# Designing a nanobody against a bacterial toxin

A phenylalanine on one of the strands was the most distinctive residue of this site on a bacterial toxin, offering an aromatic surface for a binder to cover. The starting binder was a 121-residue nanobody. All structures and outcomes here came from computational prediction, not measurement.

Target sequence: MYLAIKFSKSAFKHGITEADIRMAFDNVLYDERLDDSDGEEYINARFLLIGFDRNANLLEILYNIIDENTIKVFHAMKCRNIYLPRIKYKEN

Starting nanobody: QVQLQESGGGVVGPGGSLRLACAFSGRILSDFVMAWFRQTPGEERDFVAAISFSGSRISYGDFVEGRFTITRDNAKNTVNLQMNFLKPEDTADYYCAAVGYDDGGGFETYWGQGTQVTVSS

Predicted structure:
Amino acid sequence: MYLAIKFSKSAFKHGITEADIRMAFDNVLYDERLDDSDGEEYINARFLLIGFDRNANLLEILYNIIDENTIKVFHAMKCRNIYLPRIKYKEN
Amino acid sequence: QVQLQESGGGVVGPGGSLRLACAFSGRILSDFVMAWFRQTPGEERDFVAAISFSGSRISYGDFVEGRFTITRDNAKNTVNLQMNFLKPEDTADYYCAAVGYDDGGGFETYWGQGTQVTVSS
């Protein structure tokens, strides 16, 4: 598991707190690498995490992997319906 | 209208077991992610367990340490939490939560009233 979570200013634009984001990383329901980078696993790759906050809201969180022990979150908000078909499809 | 009703709480000695149930109605259970949370007075809610729409993905809070099992039966509209090897620190109100999409284009959370679990020596 990653040892450190860093945050861009953009991670907080939708009012999700650092504490709720950290909670979602402990309560992961779904995760996925969103794009295929040419040749390098970590360069510019975006990862989607869907997890619960303390009030059982599903959060959508986007992050990059900076190094083997560190990630940087750049987006967090209440999960939008746009991910529902993707989540349900992969469960079948 | 989603409605959730927990049951199965009670008083048990350390090391004992309880099986909680969450009865779901009003909509289609398989359209919801289901979860259990717990809370003691004056503290924030703790995540206990979550189970995806079909049951294919399950997550537990770190403190569970393999002692609890969440299951769902979409045909019977029920979700269960089997709790084994209970410790005094497991004493709390346990809440069922259902998370599904709403007409507003996002996910919405519905809560039950809770069921008390007390583990006492």
């Amino acid at each position: 598991m990653y040892l450190a979570i860093k945050f861009s200013k953009s991670a907080f634009k939708h009012g999700i707190t650092e504490a709720d984001i950290r909670m979602a990383f402990d309560n992961v329901l779904y995760d996925e690498r969103l794009d295929d980078s040419d040749g390098e696993e970590y360069i510019n790759a975006r990862f989607l995490l869907i997890g619960f906050d303390r009030n059982a809201n599903l959060l959508e969180i986007l992050y990059n992997i900076i190094d083997e022990n560190t990630i940087k979150v750049f987006h967090a908000m209440k999960c939008r319906n746009i991910y529902l078909p993707r989540i349900k499809y992969k469960e079948n | 209208q989603v409605q959730l009703q927990e049951s199965g709480g009670g008083v048990v000695g350390p090391g004992g077991s309880l099986r909680l149930a969450c009865a779901f109605s009003g909509r289609i259970l398989s359209d919801f992610v289901m979860a259990w949370f717990r809370q003691t007075p004056g503290e924030e809610r703790d995540f206990v367990a979550a189970i995806s729409f079909s049951g294919s993905r399950i997550s537990y809070g770190d403190f569970v340490e393999g002692r609890f099992t969440i299951t769902r039966d979409n045909a019977k509209n029920t979700v269960n939490l089997q709790m084994n090897f209970l410790k005094p620190e497991d004493t709390a109100d346990y809440y069922c939560a259902a998370v599904g999409y709403d007409d507003g284009g996002g996910f919405e959370t519905y809560w039950g009233q809770g069921t008390q679990v007390t583990v006492s020596s």

Numbering runs sequentially along each chain, not by an antibody scheme, and residues belong to the binder unless marked as the target's. Each trial altered the template, meaning the best design so far.

At the start, Val33, Ala50 and Val99 covered that phenylalanine, target Phe52. CDR2 met the target's C-terminal stretch, CDR3 reached target Leu58 and Leu84, and framework Glu44 formed a salt bridge with target Arg54.

## Trial 1: Phe53→Ala and Gly106→Asn

Incorporating Phe53→Ala and Gly106→Asn was predicted to reduce affinity sharply. In CDR2, Phe53 had packed against target Ile87, Lys88 and Glu91, while Gly106 in CDR3 only grazed the target. Removing the ring or stiffening CDR3 could have been responsible, but the variant had no reliable pose to examine.

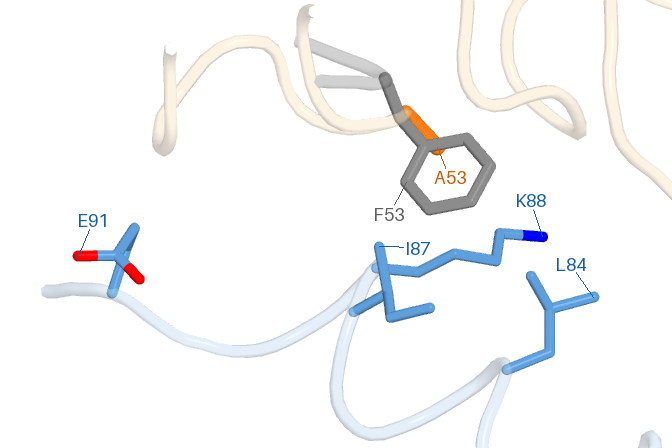
Phe53→Ala beside target Leu84, Ile87, Lys88 and Glu91, with the old side chain gray, the new one orange and target residues blue. Only one of the repeated predictions is pictured each time, with dashes for its possible hydrogen bonds; the description keeps to bonds found in a majority of the models.

## Trial 2: Phe53→Trp and Thr109→Pro

Phe53→Trp with Thr109→Pro, compared with the template, was predicted to preserve affinity. The larger ring kept target Ile87 and Glu91 but lost Lys88. In CDR3, proline still rested on target Ala56, though without threonine's hydrogen bond to its backbone. The template stayed unchanged.

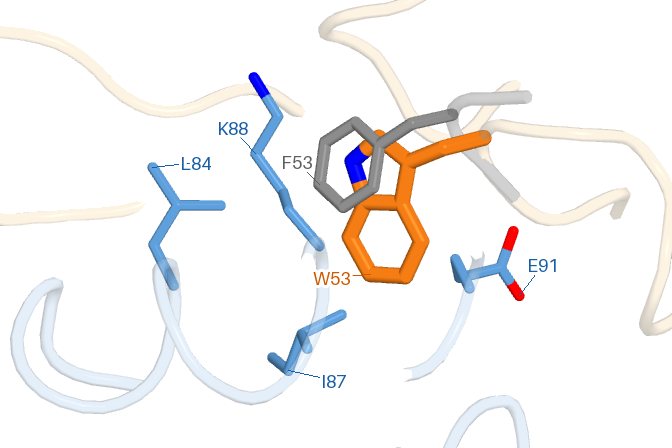
Phe53→Trp beside target Leu84, Ile87, Lys88 and Glu91.

## Trial 3: Phe53→Leu and Arg57→Lys

For Phe53→Leu with Arg57→Lys, the prediction was essentially unchanged binding. Leucine gave up target Ile87, which Phe107 picked up, and Lys57 in CDR2 kept target Tyr30 but lost Leu29. Ser59 gained a hydrogen bond to the backbone of target Val28, while Asp31 lost its salt bridge to target Lys88. The changes may have offset one another.

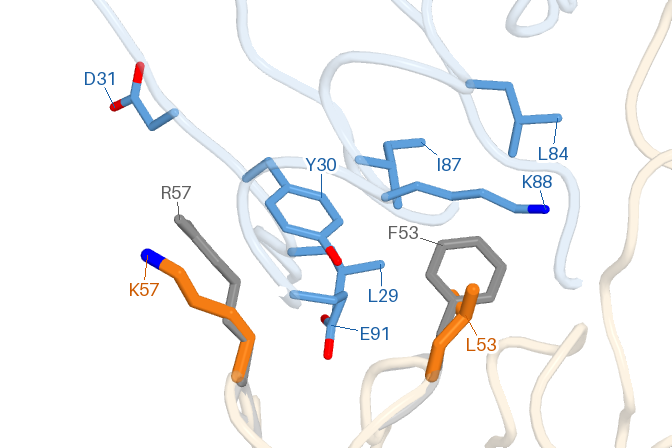
Phe53→Leu and Arg57→Lys with target Leu29, Tyr30, Ile87, Lys88 and Glu91.

## Trial 4: Phe53→Lys and Ser59→Pro

Incorporating Phe53→Lys and Ser59→Pro was expected to reduce affinity. Lysine put a positive charge where the ring had met target Ile87 and Lys88, and proline constrained a CDR2 position that had only brushed target residues 26 to 28. Either could have hurt, but the pose was too uncertain to tell.

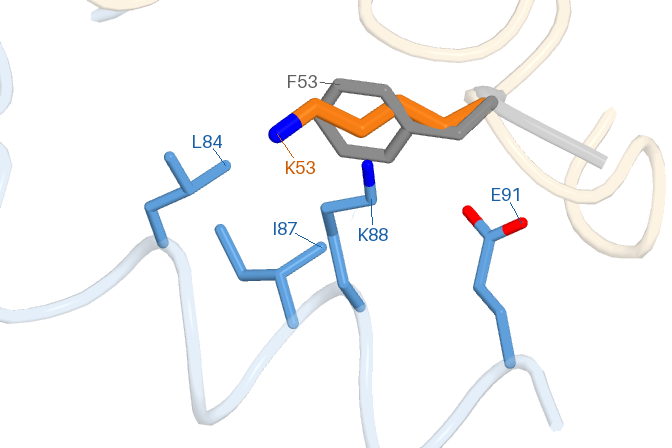
Phe53→Lys, laid onto the earlier design's pose, near target Leu84, Ile87, Lys88 and Glu91.

## Trial 5: Ser56→Lys and Phe107→Gln

Ser56→Lys with Phe107→Gln was predicted to enhance affinity greatly over the template. In CDR3, Phe107 had packed against target Leu58, Cys79 and Leu84. Glutamine still touched target Leu58 and also hydrogen-bonded to its backbone, which a phenyl ring cannot do. In CDR2, Lys56 replaced serine's hydrogen bond to target Glu91 with packing.

Tyr101 and Ser59 also gained hydrogen bonds to the backbones of target Cys79 and Val28, respectively. Satisfying these polar groups plausibly helped, although the trial did not separate the substitutions. Both entered the template.

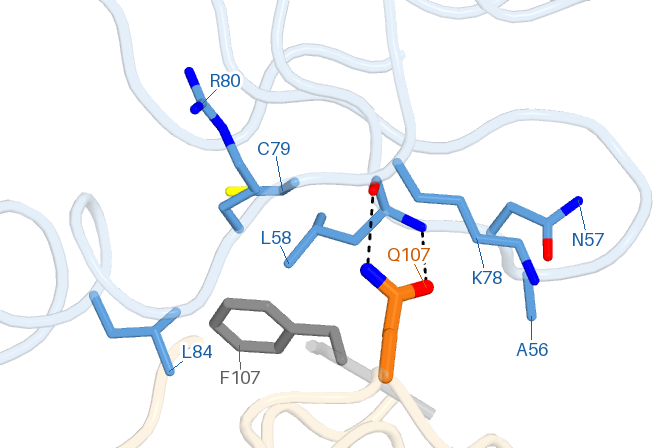
Phe107→Gln among target Ala56, Asn57, Leu58, Lys78, Cys79 and Leu84.

## Trial 6: Gly105→Ala

The prediction for Gly105→Ala was no real change in binding. This CDR3 glycine had only skimmed target Asn81, and alanine made no persistent contact, so the added methyl apparently had nothing to cover. It was not kept.

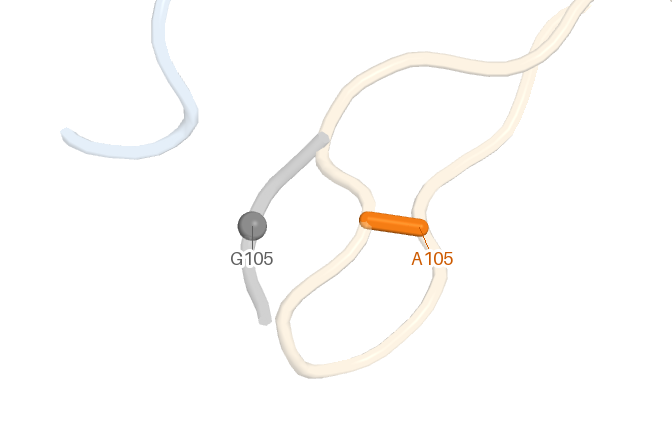
Gly105→Ala, with the old binder laid onto the new pose and no target residue near enough to draw.

## Trial 7: Phe53→Gln and Arg57→Tyr

Incorporating Phe53→Gln and Arg57→Tyr was predicted to boost affinity. Glutamine kept target Lys88 but released Leu84 and Ile87. Tyrosine retained arginine's contacts with target Leu29 and Tyr30 and exchanged Glu91 for Ile87, a hydrophobic setting well suited to a ring. Ser52 and Ser54 gained hydrogen bonds to the backbones of target Ile87 and Lys88, respectively, suggesting that CDR2 had settled into a better fit. The pair was carried forward.

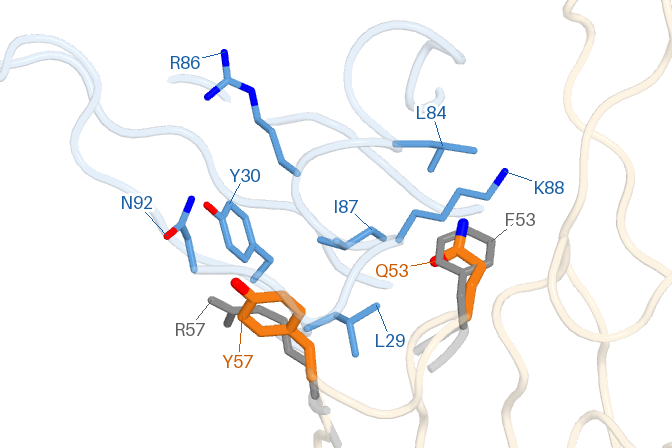
Arg57→Tyr and Phe53→Gln with target Leu29, Tyr30, Leu84, Ile87 and Lys88.

## Trial 8: Ser59→Arg and Tyr101→Phe

Relative to the template, Ser59→Arg with Tyr101→Phe was predicted to reduce affinity severely. Arginine traded serine's hydrogen bond to the backbone of target Val28 for one to that of Asp26, and left target Leu29. In CDR3, Phe101 still packed against target Cys79, Asn81 and Leu84 and added Arg80, but lacked the hydroxyl that had bonded to the Cys79 backbone. Either lost bond might have mattered.

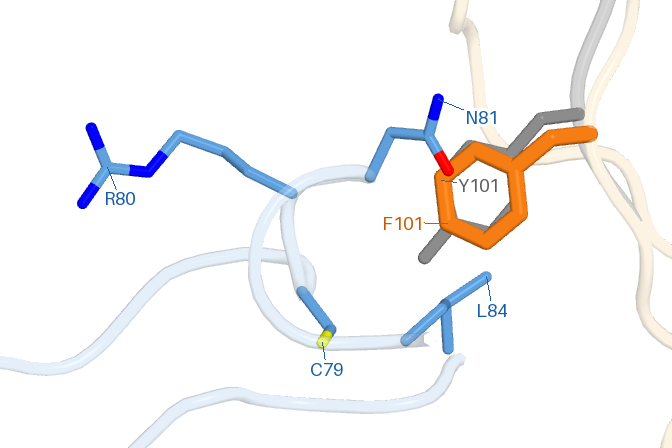
Tyr101→Phe beside target Cys79, Arg80, Asn81 and Leu84.

## Trial 9: Ser52→Asp and Tyr101→Phe

For Ser52→Asp with Tyr101→Phe, the prediction was weaker binding. Ser52 in CDR2 had packed on target Ile87 and bonded to its backbone, whereas aspartate made no lasting contact, perhaps because a charge was poorly suited there. Ser54 lost its bond to target Lys88, and Phe101 again packed without bonding to target Cys79.

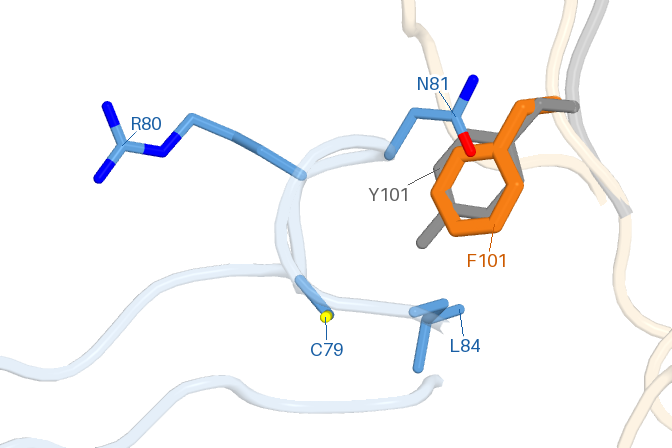
Tyr101→Phe with target Cys79, Arg80, Asn81 and Leu84.

## Trial 10: Val99→Phe and Tyr101→Phe

Incorporating Val99→Phe and Tyr101→Phe was expected to reduce affinity heavily. Val99 in CDR3 had sat against target Phe52, where a ring may have been too bulky, and position 101 again lacked its hydroxyl. No trustworthy pose emerged, so crowding remained a conjecture.

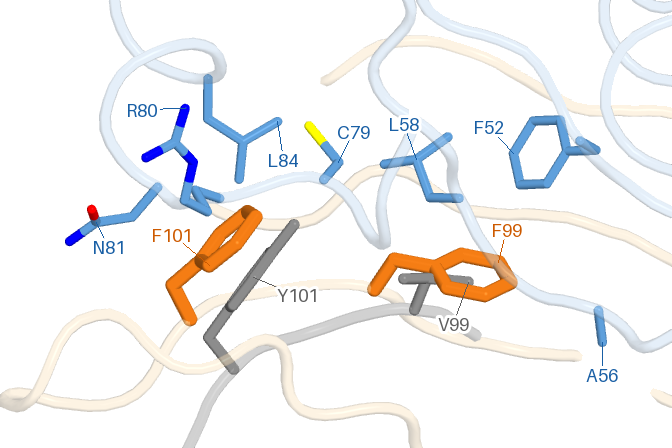
Tyr101→Phe and Val99→Phe near target Phe52, Leu58, Cys79, Asn81 and Leu84.

## Trial 11: Ser54→Leu

Ser54→Leu, compared with the template, was predicted to enhance affinity. Serine had hydrogen-bonded to the backbone of target Lys88 and touched Tyr89 and Lys90. Leucine instead packed against target Lys88 and Tyr89, whose long carbon chain and ring both suit a nonpolar partner. Lys56 also reached target Tyr89, while Tyr57 gained packing on target Asn92 and a bond to the Lys90 backbone. Together these probably outweighed serine's lost bonds. Leu54 joined the template.

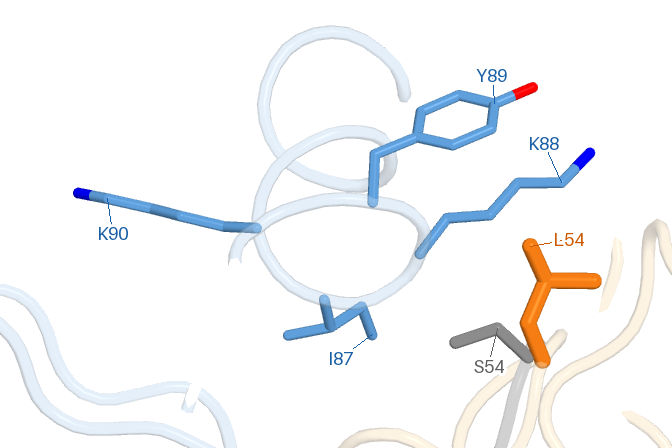
Ser54→Leu beside target Ile87, Lys88, Tyr89 and Lys90.

## Trial 12: Ser30→Thr and Thr109→Asp

The prediction for Ser30→Thr with Thr109→Asp was much weaker binding. In CDR1, Thr30 turned a glancing contact with target Lys88 into a backbone hydrogen bond. Asp109, however, lost both packing and hydrogen bonding at target Ala56, and Lys56 lost a salt bridge to target Glu91. Since proline had been tolerated at 109 without the hydrogen bond, charge or lost packing seemed the likelier problem.

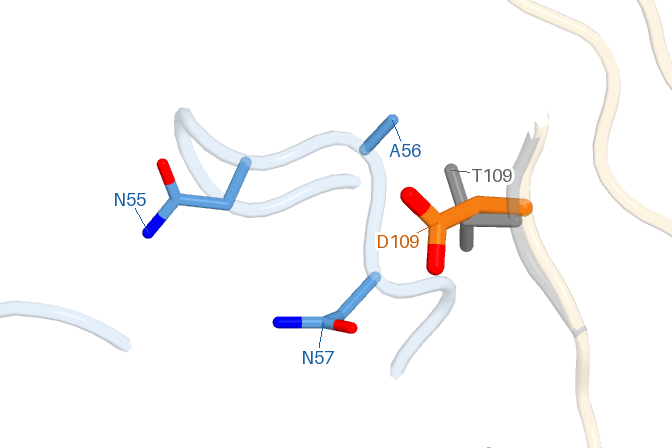
Thr109→Asp near target Asn55, Ala56 and Asn57.

## Trial 13: Lys56→Ala

Incorporating Lys56→Ala was not expected to alter affinity. The salt bridge to target Glu91 disappeared, but alanine still touched target Tyr89 and added packing and a backbone hydrogen bond at Lys90. The bridge therefore appeared dispensable, as exposed ion pairs often are. The template retained lysine.

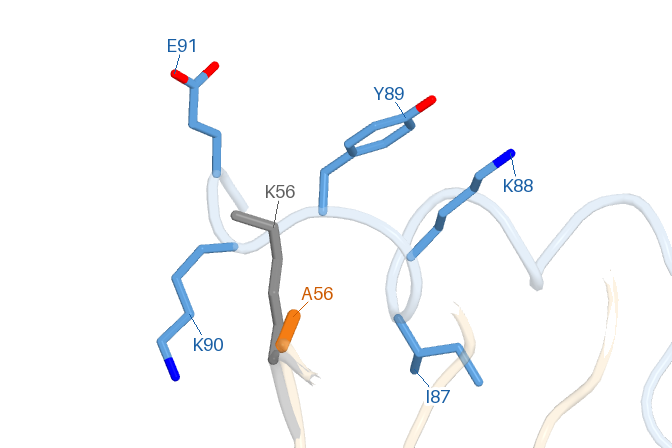
Lys56→Ala with target Lys88, Tyr89, Lys90 and Glu91.

## Trial 14: Gln53→Leu

Gln53→Leu was predicted to reduce affinity relative to the template. Leucine kept glutamine's packing on target Ile87 and Lys88 and added Leu84, but Tyr57 lost its hold on target Lys90 and Asn92. Those contacts did not fully explain the result, since Tyr57 also lost target Asn92 with Lys56→Ala at no apparent cost.

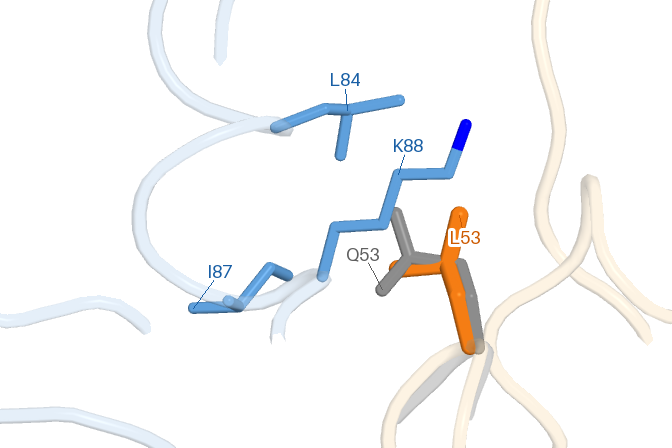
Gln53→Leu beside target Leu84, Ile87 and Lys88.

## Trial 15: Leu54→Tyr and Lys56→Ala

For Leu54→Tyr with Lys56→Ala, the prediction was similar binding. Tyrosine covered target Lys88 and Tyr89 just as leucine had, and alanine again touched target Tyr89 and Lys90 without the salt bridge. Position 54 seemed to accept either an aliphatic or an aromatic surface. Neither substitution was kept.

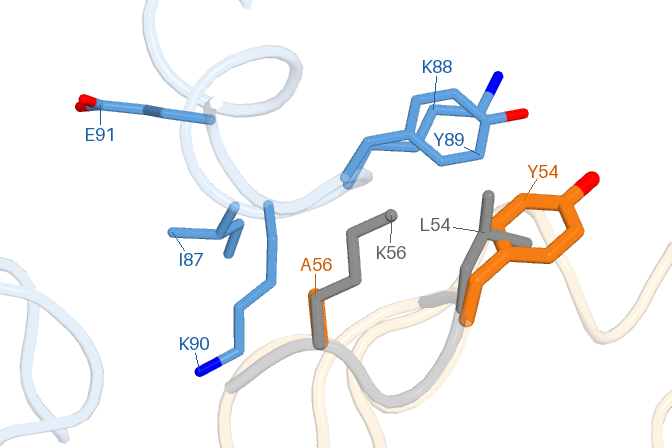
Lys56→Ala and Leu54→Tyr with target Lys88, Tyr89, Lys90 and Glu91.

## Trial 16: Tyr57→His and Thr109→Asp

Incorporating Tyr57→His and Thr109→Asp was predicted to reduce affinity. Histidine preserved tyrosine's packing and its bond to the backbone of target Lys90, but not the one to Glu91. Asp109 again came away from target Ala56. That recurring loss made aspartate a suspect, without clearing histidine.

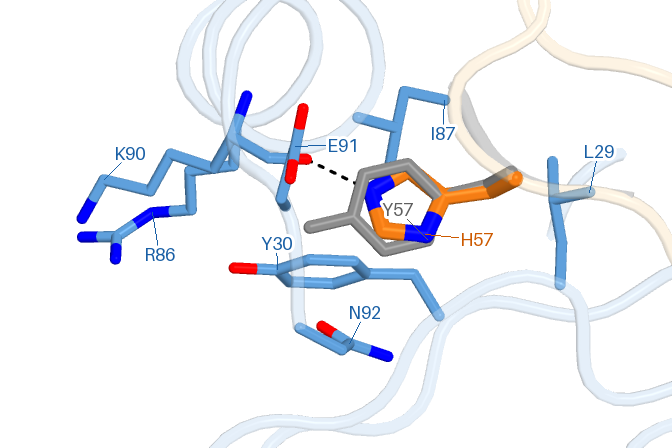
Tyr57→His among target Leu29, Tyr30, Ile87, Lys90, Glu91 and Asn92.

## Trial 17: Lys56→Glu and Ile58→Leu

Lys56→Glu with Ile58→Leu, compared with the template, was expected to preserve affinity. Glutamate lost the salt bridge to target Glu91 but packed on target Tyr89 and Lys90. Both side chains at CDR2 position 58 merely brushed target Leu29. Tolerance of a charge reversal again suggested that the bridge contributed little, and the template stood.

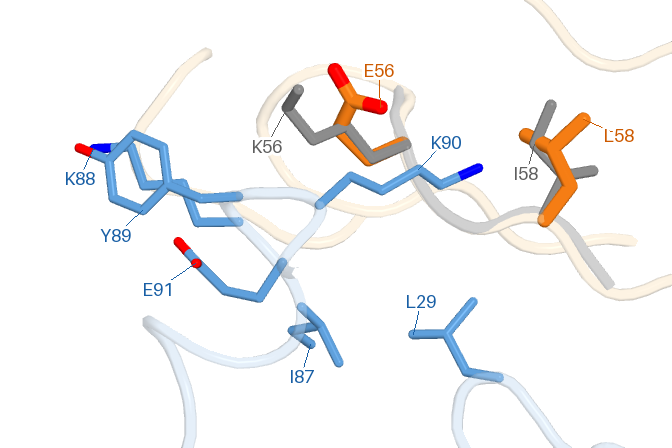
Lys56→Glu and Ile58→Leu with target Leu29, Tyr89, Lys90 and Glu91.

## Trial 18: Gln107→Phe

The prediction for Gln107→Phe was weaker binding. The restored ring packed against target Asn57, Leu58 and Lys78, but could not replace glutamine's hydrogen bonds to the backbones of target Leu58 and Cys79. This reversal isolated position 107 and supported a role for glutamine in the gain of trial 5.

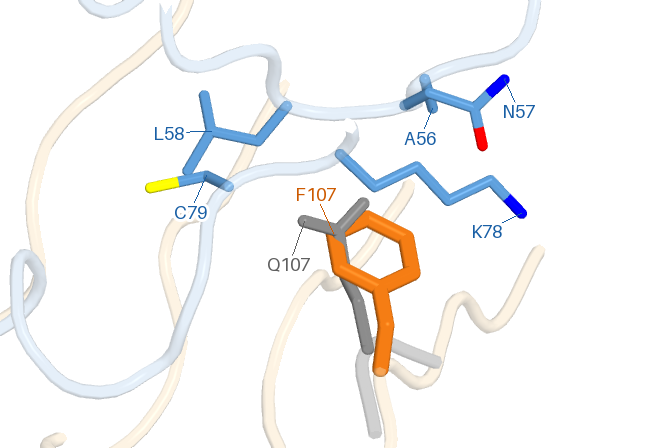
Gln107→Phe beside target Asn57, Leu58, Lys78 and Cys79.

## Trial 19: Leu54→Ala and Tyr101→Lys

Incorporating Leu54→Ala and Tyr101→Lys was predicted to reduce affinity drastically. Alanine lost leucine's packing on target Lys88 and Tyr89, despite gaining a backbone bond to Lys88 and contact with Lys90. Lysine touched only target Asn81, surrendering tyrosine's hydrogen bond and its cover of target Cys79, Arg80 and Leu84. Both losses plausibly contributed.

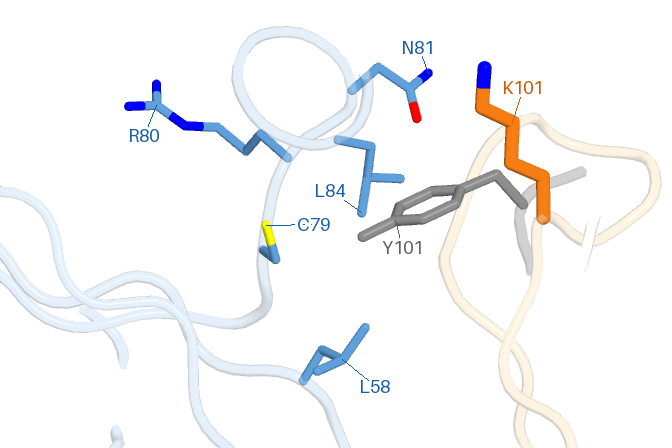
Tyr101→Lys near target Leu58, Cys79, Arg80, Asn81 and Leu84.

## The resulting design

The best design came from trial 11 and carried Phe53→Gln, Ser54→Leu, Ser56→Lys, Arg57→Tyr and Phe107→Gln. It was predicted to bind far better than the start, with a confidently modelled interface.

Final nanobody: QVQLQESGGGVVGPGGSLRLACAFSGRILSDFVMAWFRQTPGEERDFVAAISQLGKYISYGDFVEGRFTITRDNAKNTVNLQMNFLKPEDTADYYCAAVGYDDGGGQETYWGQGTQVTVSS

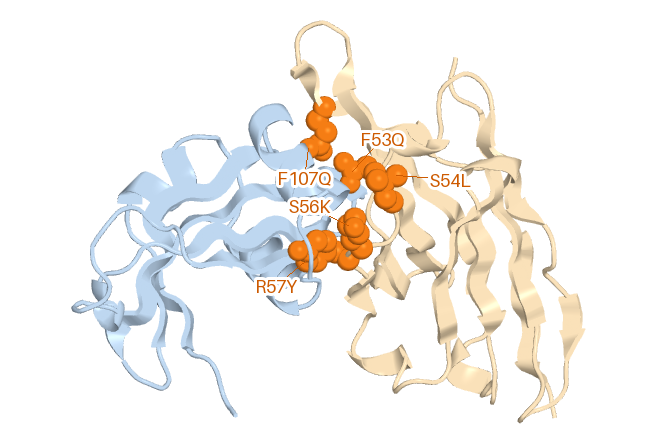
The final complex, with the target pale blue, the binder pale orange and side chains differing from the start shown as orange spheres.

## What this target wants

The predictions favored a hydrophobic core bordered by hydrogen bonds to the target's backbone. Val33, Ala35, Phe37, Phe47, Ala50 and Val99 covered target Phe52, although only Val99 was varied. In CDR3, glutamine was preferred over phenylalanine at 107, where it bonded to target Leu58 and Cys79. Tyrosine at 101 supplied both a ring and a hydroxyl for target Cys79. Every design replacing it fared worse, though each carried a second substitution.

In CDR2, the predictions favored leucine or tyrosine at 54 against target Lys88 and Tyr89, and glutamine at 53 paired with tyrosine at 57, whose ring spanned target Leu29, Tyr30 and Ile87. Small hydroxyl side chains at 52 and 59 suited the nearby target backbone, while positions 56, 58 and 105 tolerated the changes tried.

On the evidence of paired substitutions, the predictions argued against bulk at 99, aspartate at 52 or 109, alanine or lysine at 53, and arginine or proline at 59. They also gave little reason to pursue the salt bridge to target Glu91, or to trade a hydrogen bond to the target's backbone at 101 or 107 for extra packing.